Designing an antibody against a MerR family transcriptional regulator

How can a binder grip a surface that is both highly charged and greasy? On this MerR family transcriptional regulator from the Terrabacteria group, the site consisted mainly of helices and a connecting loop, where long, flexible arginines lay beside aliphatic side chains. An antibody had to compensate any charge or backbone polar group it removed from water while still fitting the nonpolar patches.

Target sequence: MGLFNKGEDVPRYVISVAARLVGTTPHKLRAYERAGLISPARTEGNIRLYSDRDIQRLRRINALTQRGVNLAGVKLILEMEEKRGGR

Starting antibody Fv: VH: EVQLQQSGPELVKPGASVKVSCKASGYISDHAFIYWVKQNHGESLEWIAYIIVFNGQTFYNQKFQGKATVTLDKSSSTAFMHLNSLTSEDSAVYYCAREEGSEQFWGQGTLVTVSA VL: QAVVTQESALTTSPGETVTLTCRSSTGADITGYGPNWVQEKPDHLFSGLIGVTNSRAPGVPARFSGSLTGDKAVLTITGAQTEDEAIYFCALNYNIHLVFGGGTKLTVL

Co-folded model of the target and the binder:
């Protein structure tokens, strides 16, 4: 919706491909979504499509969980990073 | 300005223990990680352990399992690292560091010398 | 665990652009694992420069920037200054394991 078509926001990857790109499982990607950490686009057939920006965010989420942070803690950290990063 | 103040240098004999303190100059945010790092021979850095402030959970480098114990006292904003059964190989400068997003604040270092 | 490698030493001159690299021996995509870049100045003075791959810490001069391509992270100093002479470490998180590179000694002449 912005003034530029940002290719990184274009929905591209079905969940199986996204999980492979992130280095995790589709089950974990669905869990992150249920926790409110990610909101991928949906087709009219209700198929999740992840953008390149979604992949970057998911890699950060996955890396934090691998460092032992539970999902509540991940949400807190991401919210802090978004405020300080000026995004 | 200094964000983390560590306790002073330690000169000890083999077999002794030391407890290094690391005091933050304010409260420690729940989204922080508190790290401990060993600097060997003034060059290489080795991660020892970290604490996830949010829930107090700790994680150790396997190399330091049983050697180091780390704790955080939120009420005093002070982290501690206890090193036991010291040998000459434990002589190093030890740092605490606080990670908050893109920011990292390091203590000034604590020299531990084991008289071997 | 993965080995993280950096150049041992680099020499540059004031005003020049210099790049420091940080590589993982695994060859895996390291996006999301860092890097964090830390500067060590004389008398063991450590300061965080870049976190979360490319985010400059507050107060860090704009001449410092971070980037990452696959298994290689890069710290770029655009227009190096004499006060930038220091040792630069990168660090990566492989799950719970924080792995430091060996550090790059940057000389500015």

Residues are numbered sequentially along each chain, and those not labelled heavy-chain or light-chain belong to the target. All structures and effects came from calculation, and none was measured in the laboratory. Each variant was made from, and compared with, the best design so far, called the incumbent.

Variant 1. Heavy-chain histidine 31 was mutated to leucine and light-chain aspartate 29 to glutamate. The histidine had rested on Leu76, Ile77 and Met80, and the aspartate had formed a salt bridge with Arg59. Computed binding went down, and the starting design remained the incumbent. The variant could not be placed reliably on the target, so the loss could not be traced to either mutation.

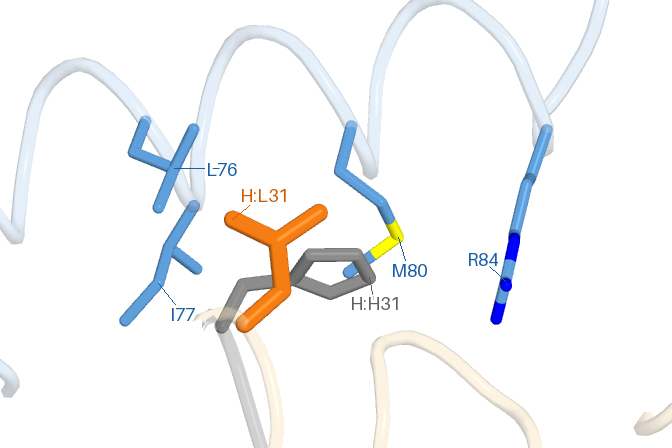
Heavy-chain histidine 31 to leucine, laid onto the earlier design's pose near Leu76, Ile77 and Met80, with the old side chain gray, the new one orange and target residues blue. Dashes in these pictures mark polar contacts in a single prediction; the text goes by what most predictions agree on, which may be fewer bonds.

Variant 2. Four mutations came together: heavy-chain glutamate 103 to aspartate, and light-chain tyrosine 33 to glutamine, asparagine 93 to tryptophan and asparagine 95 to serine. The old residues had, respectively, paired with Arg84 and packed against Ala63, Arg67 and Gln66. The set was expected to help and became the incumbent. Heavy-chain Asp103 and light-chain Gln33 made no stable contact, but light-chain Trp93 lay against Arg67 and light-chain Ser95 hydrogen-bonded to the Gln66 backbone. An indole offers arginine a broad, electron-rich face, and serine can reach a backbone with little bulk; either might have contributed.

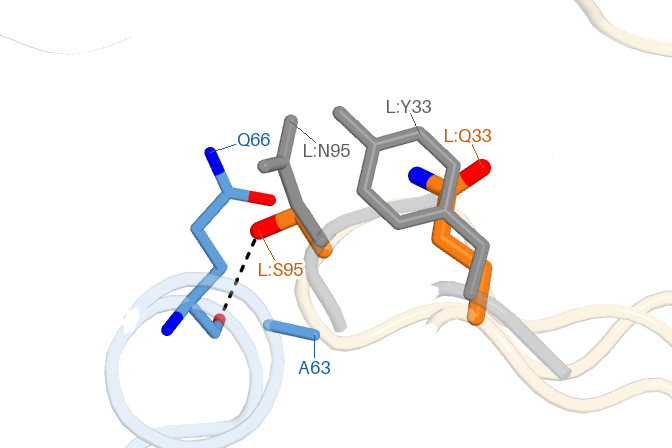
Light-chain tyrosine 33 to glutamine and asparagine 95 to serine, shown with Ala63 and Gln66.

Variant 3. Heavy-chain serine 102, which had no stable contact, was changed to phenylalanine, and light-chain serine 95, bonded to the Gln66 backbone, to threonine. Computed binding fell, and neither was kept. The phenylalanine met Glu81, while the threonine only brushed Gln66 and Arg67. Its extra methyl group may have spoiled the hydrogen bond, and a phenyl ring was probably a poor neighbor for a carboxylate.

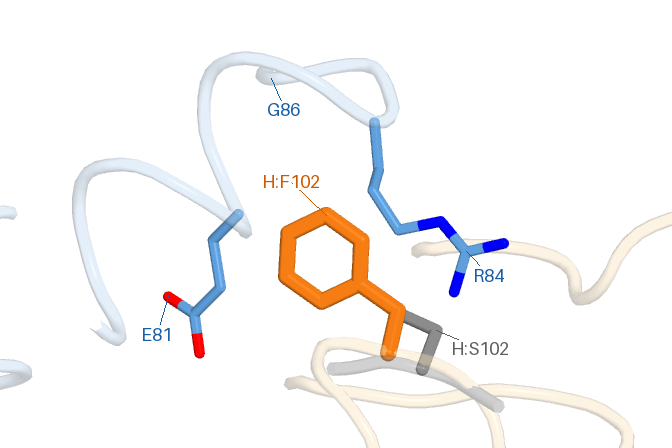
Heavy-chain serine 102 to phenylalanine, shown with Glu81 and Arg84.

Variant 4. The mutations were heavy-chain phenylalanine 33 to tyrosine and phenylalanine 59 to serine, with light-chain serine 55 to glycine and proline 58 to valine. The first ring had packed against Arg67, Val69 and Ile77 and the second against Gly68; neither light-chain residue had a lasting contact. The combination was expected to hurt badly and was discarded. No dependable pose emerged. Burying a hydroxyl among aliphatic groups or uncovering Gly68 could have been costly, but the causes were not separable.

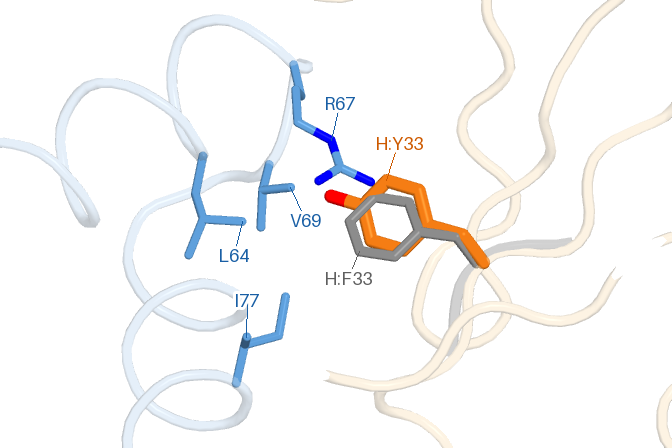
Heavy-chain phenylalanine 33 to tyrosine, laid onto the earlier design's pose near Leu64, Arg67, Val69 and Ile77.

Variant 5. Heavy-chain tyrosine 35 was mutated to tryptophan. The tyrosine had hydrogen-bonded to Arg67 in the starting design but had no consistent contact in the incumbent. Computed binding went up, and the mutation was carried forward. The tryptophan only grazed Arg67, while heavy-chain Glu100 gained a salt bridge with Arg84, as it had at the start. The benefit may therefore have been indirect, with the larger ring supporting neighboring loops.

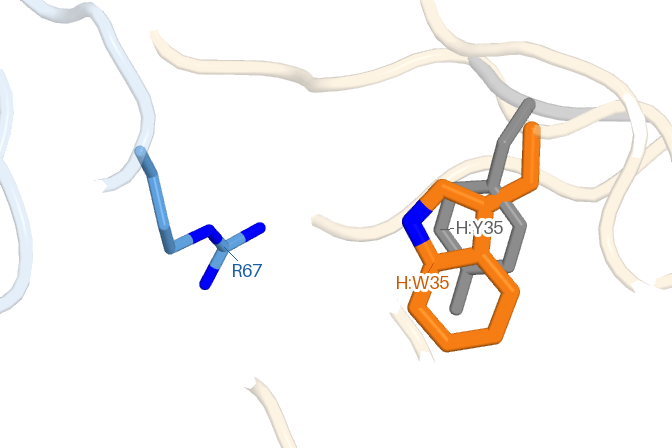
Heavy-chain tyrosine 35 to tryptophan, shown with Arg67.

Variant 6. Heavy-chain tyrosine 50 to phenylalanine removed the hydroxyl from a residue that had hydrogen-bonded to the Arg67 backbone. Computed binding dropped sharply, so the tyrosine stayed. The remaining ring made only marginal contact with Arg67. Since nothing else was mutated, the hydroxyl appeared to be an anchor, probably satisfying a backbone group shielded from water.

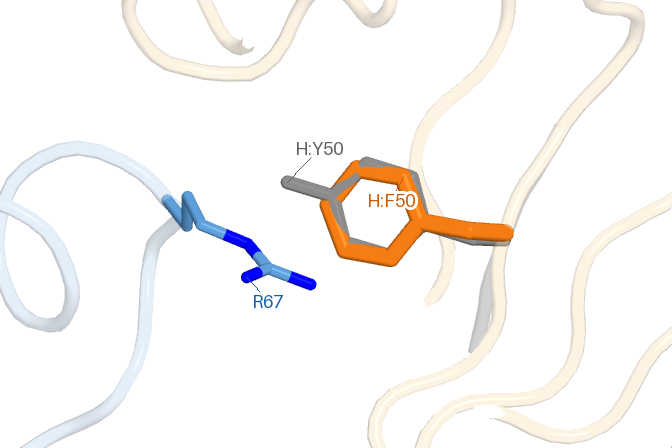
Heavy-chain tyrosine 50 to phenylalanine, shown with Arg67.

Variant 7. Heavy-chain phenylalanine 54 to alanine was combined with light-chain valine 52 to threonine. The ring had covered Ala72, Gly73 and Leu76, and the valine had lightly touched Arg60 and Arg67. This pair was expected to hurt and was set aside. The alanine scarcely reached Gly73 and Leu76, whereas the threonine hydrogen-bonded to Arg60, which light-chain Thr53 now also contacted. Small target residues leave room for a flat ring, and losing that cover plausibly outweighed the new bond.

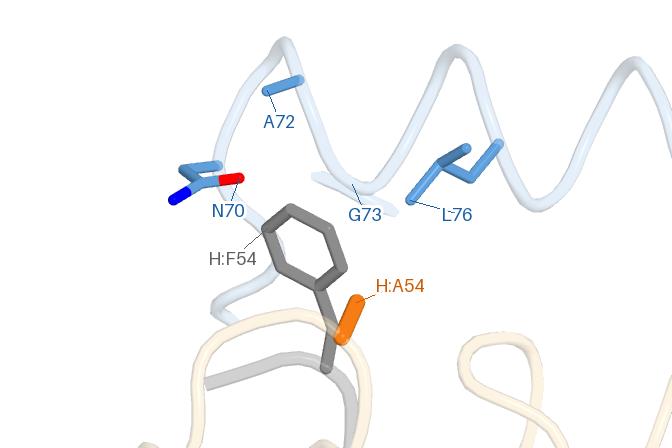
Heavy-chain phenylalanine 54 to alanine, shown with Ala72, Gly73 and Leu76.

Variant 8. Heavy-chain aspartate 103, which by now formed a salt bridge with Arg84, was returned to glutamate. Computed binding was essentially unchanged, and the incumbent kept its aspartate. Glutamate made the same bridge, and light-chain Thr53 picked up contact with Arg60. The flexible arginine could apparently accommodate either length of acid.

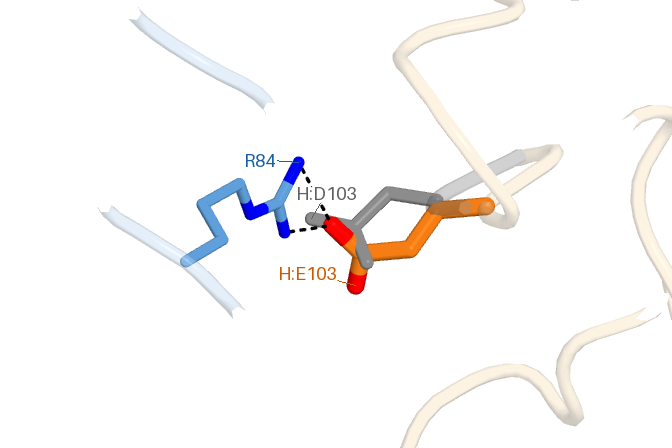
Heavy-chain aspartate 103 to glutamate, shown with Arg84.

Variant 9. Heavy-chain isoleucine 52 to valine, phenylalanine 59 to leucine and glutamate 99 to methionine accompanied light-chain isoleucine 96 to alanine. The first two had packed on Gly68, the isoleucine also reaching Val69, and the glutamate had paired with Arg67. The light-chain isoleucine had lain against Arg67 and made a backbone-to-backbone hydrogen bond with Gln66. Computed binding fell steeply, and all four were dropped. The complex had no trustworthy pose. Trimming three nonpolar side chains while removing a countercharge probably left the Arg67 region poorly held.

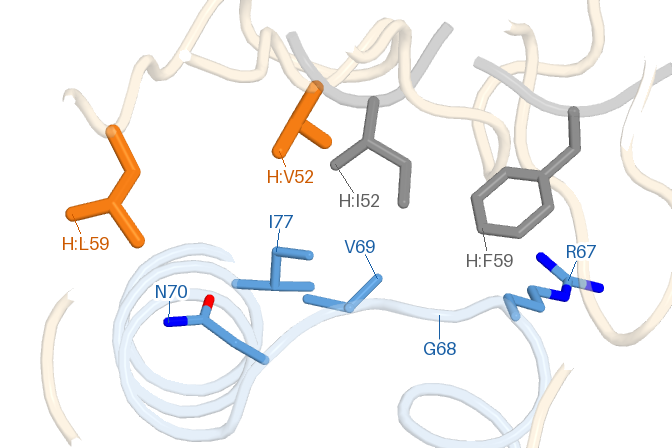
Heavy-chain isoleucine 52 to valine and phenylalanine 59 to leucine, shown with Arg67, Gly68 and Val69.

Variant 10. Heavy-chain glutamine 57, in slight contact with Gly68, was mutated to arginine, and heavy-chain serine 102, with no firm contact, to glycine. Together they were expected to help, giving a new incumbent. The arginine hydrogen-bonded to the Gly68 backbone, and the glycine just reached Glu81. Light-chain Asp29, Thr31 and Gly32 gained contacts with Arg59, Gln56 and Arg60, respectively, while light-chain Gln33 lost contact with Ala63 and light-chain Ile96 its bond to Gln66. Arginine's reach or glycine's flexibility may have let the antibody settle differently.

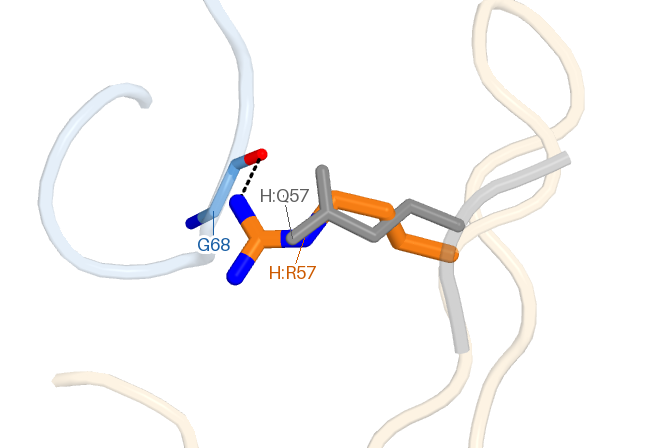
Heavy-chain glutamine 57 to arginine, shown with Gly68.

Variant 11. Heavy-chain glutamate 100, which held Arg84 through both a salt bridge and a backbone hydrogen bond, was mutated to tryptophan. The mutation was expected to hurt severely and was not retained. The indole packed against Met80, but both links to Arg84 vanished. Heavy-chain His31 also lost Ile77, and light-chain Thr53 lost Glu81 and Gly85. The bulky ring seemed to have disturbed the fit along this helix as well as removing a charge pair.

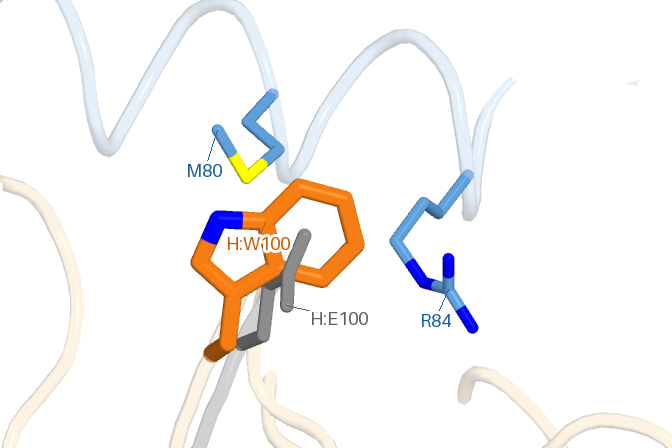
Heavy-chain glutamate 100 to tryptophan, shown with Met80 and Arg84.

Variant 12. Heavy-chain phenylalanine 59 to asparagine was paired with heavy-chain aspartate 103 to glutamate. The ring had rested on Gly68, and the acid had bridged to Arg84. Computed binding went down, leaving the incumbent in place. The salt bridge survived and the asparagine bonded to the Arg67 backbone, but heavy-chain Arg57 lost its bond to Gly68 and light-chain Thr53 its contact with Gly85. Because the acid exchange had been neutral in variant 8, losing the ring was the likelier cause.

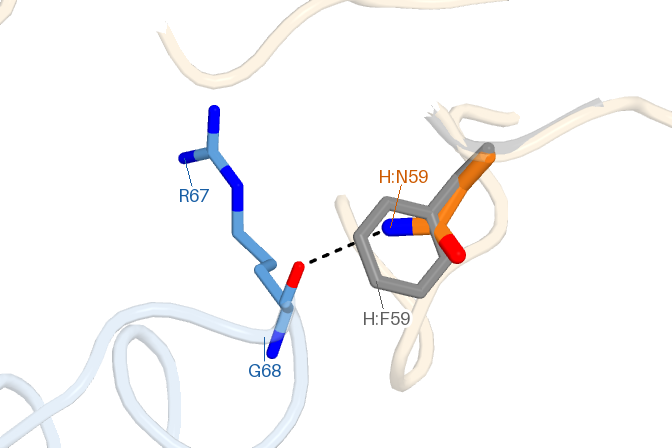
Heavy-chain phenylalanine 59 to asparagine, shown with Arg67 and Gly68.

Variant 13. Light-chain valine 52, now packed against Arg60, was shortened to alanine. A large fall in computed binding followed, and the valine was kept. The alanine made no stable contact, and neighboring light-chain Thr53 lost Glu81 and Gly85. The branched side chain probably both supported the arginine and positioned its own loop.

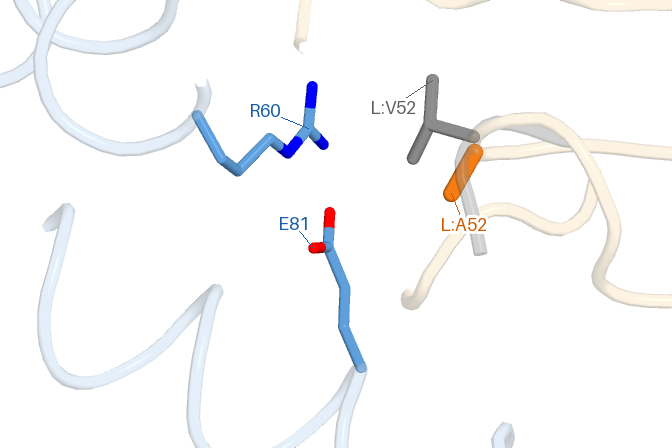
Light-chain valine 52 to alanine, shown with Arg60 and Glu81.

Variant 14. Heavy-chain glycine 101 was changed to tyrosine and light-chain threonine 31 to asparagine. The glycine had skimmed Met80, Glu81 and Arg84, and the threonine had packed against Gln56 and Arg59. These mutations were expected to hurt, and neither went forward. The tyrosine lay on Met80, and the asparagine retained only Gln56. Heavy-chain His31 lost Met80, and heavy-chain Phe54 lost Ala72 and Leu76, suggesting that the added ring displaced existing packing.

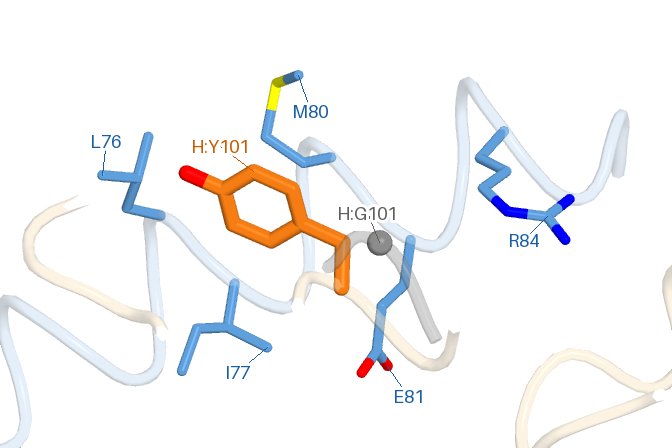
Heavy-chain glycine 101 to tyrosine, shown with Met80, Glu81 and Arg84.

Variant 15. The mutations were heavy-chain isoleucine 52 to asparagine and aspartate 103 to glutamine. The isoleucine had covered Gly68 and Val69, and the aspartate had paired with Arg84. Computed binding went far down, and the incumbent stood. With no reliable pose to inspect, either a polar group against Val69 or the missing negative charge could have been responsible.

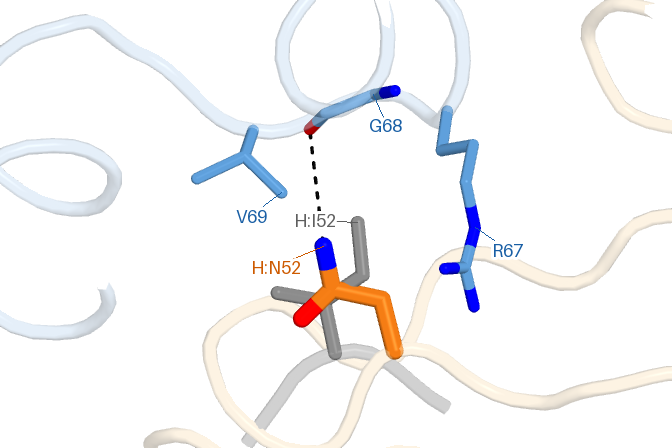
Heavy-chain isoleucine 52 to asparagine, shown with Arg67, Gly68 and Val69.

Variant 16. Heavy-chain phenylalanine 54 to tyrosine, aspartate 103 to glutamine and glutamine 104 to threonine were combined with light-chain asparagine 54 to serine. The ring had spanned Asn70, Ala72, Gly73 and Leu76, the aspartate had bridged to Arg84, and the other two had no lasting contacts. The set was expected to hurt greatly and was rejected. The tyrosine retained only Leu76, and the other new residues made no stable contact. Light-chain Asp29 and Thr31 also lost packing around Arg59 and Gln56. A shifted ring and a broken salt bridge were both plausible causes.

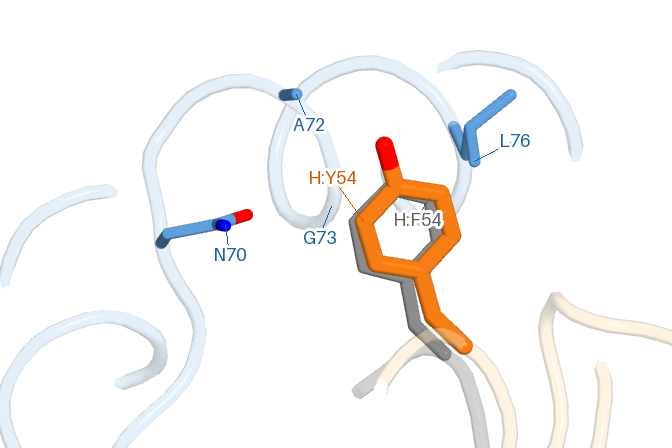
Heavy-chain phenylalanine 54 to tyrosine, shown with Asn70, Ala72, Gly73 and Leu76.

The best design overall was variant 10, which included the mutations of variants 2 and 5. Its interface was modelled with confidence, and its computed binding was far above that of the starting antibody.

Final sequence: VH: EVQLQQSGPELVKPGASVKVSCKASGYISDHAFIWWVKQNHGESLEWIAYIIVFNGRTFYNQKFQGKATVTLDKSSSTAFMHLNSLTSEDSAVYYCAREEGGDQFWGQGTLVTVSA VL: QAVVTQESALTTSPGETVTLTCRSSTGADITGQGPNWVQEKPDHLFSGLIGVTNSRAPGVPARFSGSLTGDKAVLTITGAQTEDEAIYFCALWYSIHLVFGGGTKLTVL

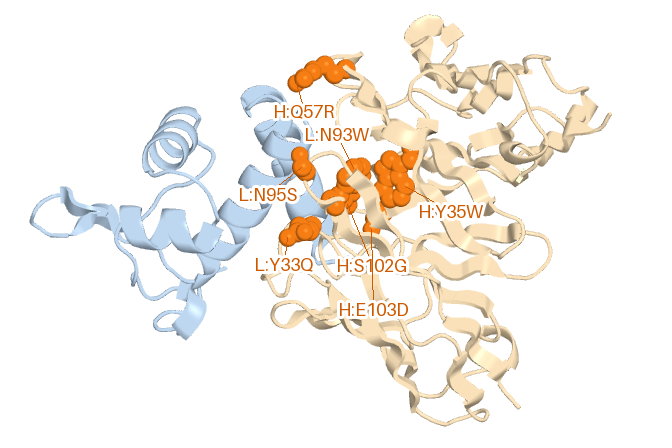
The final complex, with the target pale blue, the antibody pale orange and side chains that differ from the start as orange spheres.

The predictions favored giving the target's arginines both countercharge and side-chain cover. Heavy-chain Glu99 paired with Arg60 and Arg67, despite lying near Glu81, and light-chain Asp29 paired with Arg59. Heavy-chain Glu100 held Arg84, alongside either acid at heavy-chain position 103. Light-chain Val52 supported Arg60, while light-chain Trp93 and Ile96 covered Arg67, with tryptophan preferred to tyrosine nearby at heavy-chain position 35.

For the backbone from Gln66 to Gly68, the predictions favored hydrogen-bonding side chains: light-chain Ser95, heavy-chain Arg57 and, most clearly, heavy-chain Tyr50. The surface from Gly68 to Met80 was best covered by heavy-chain Phe33, Ile52, Phe54 and Phe59, together with heavy-chain His31, although these preferences rested on combined mutations.

The clearest things to avoid were removing the hydroxyl of heavy-chain Tyr50, shortening light-chain Val52 to alanine and replacing heavy-chain Glu100 with a bulky ring. Less directly, the predictions argued against aromatics at heavy-chain positions 101 and 102, and against trading established nonpolar packing for a new polar contact.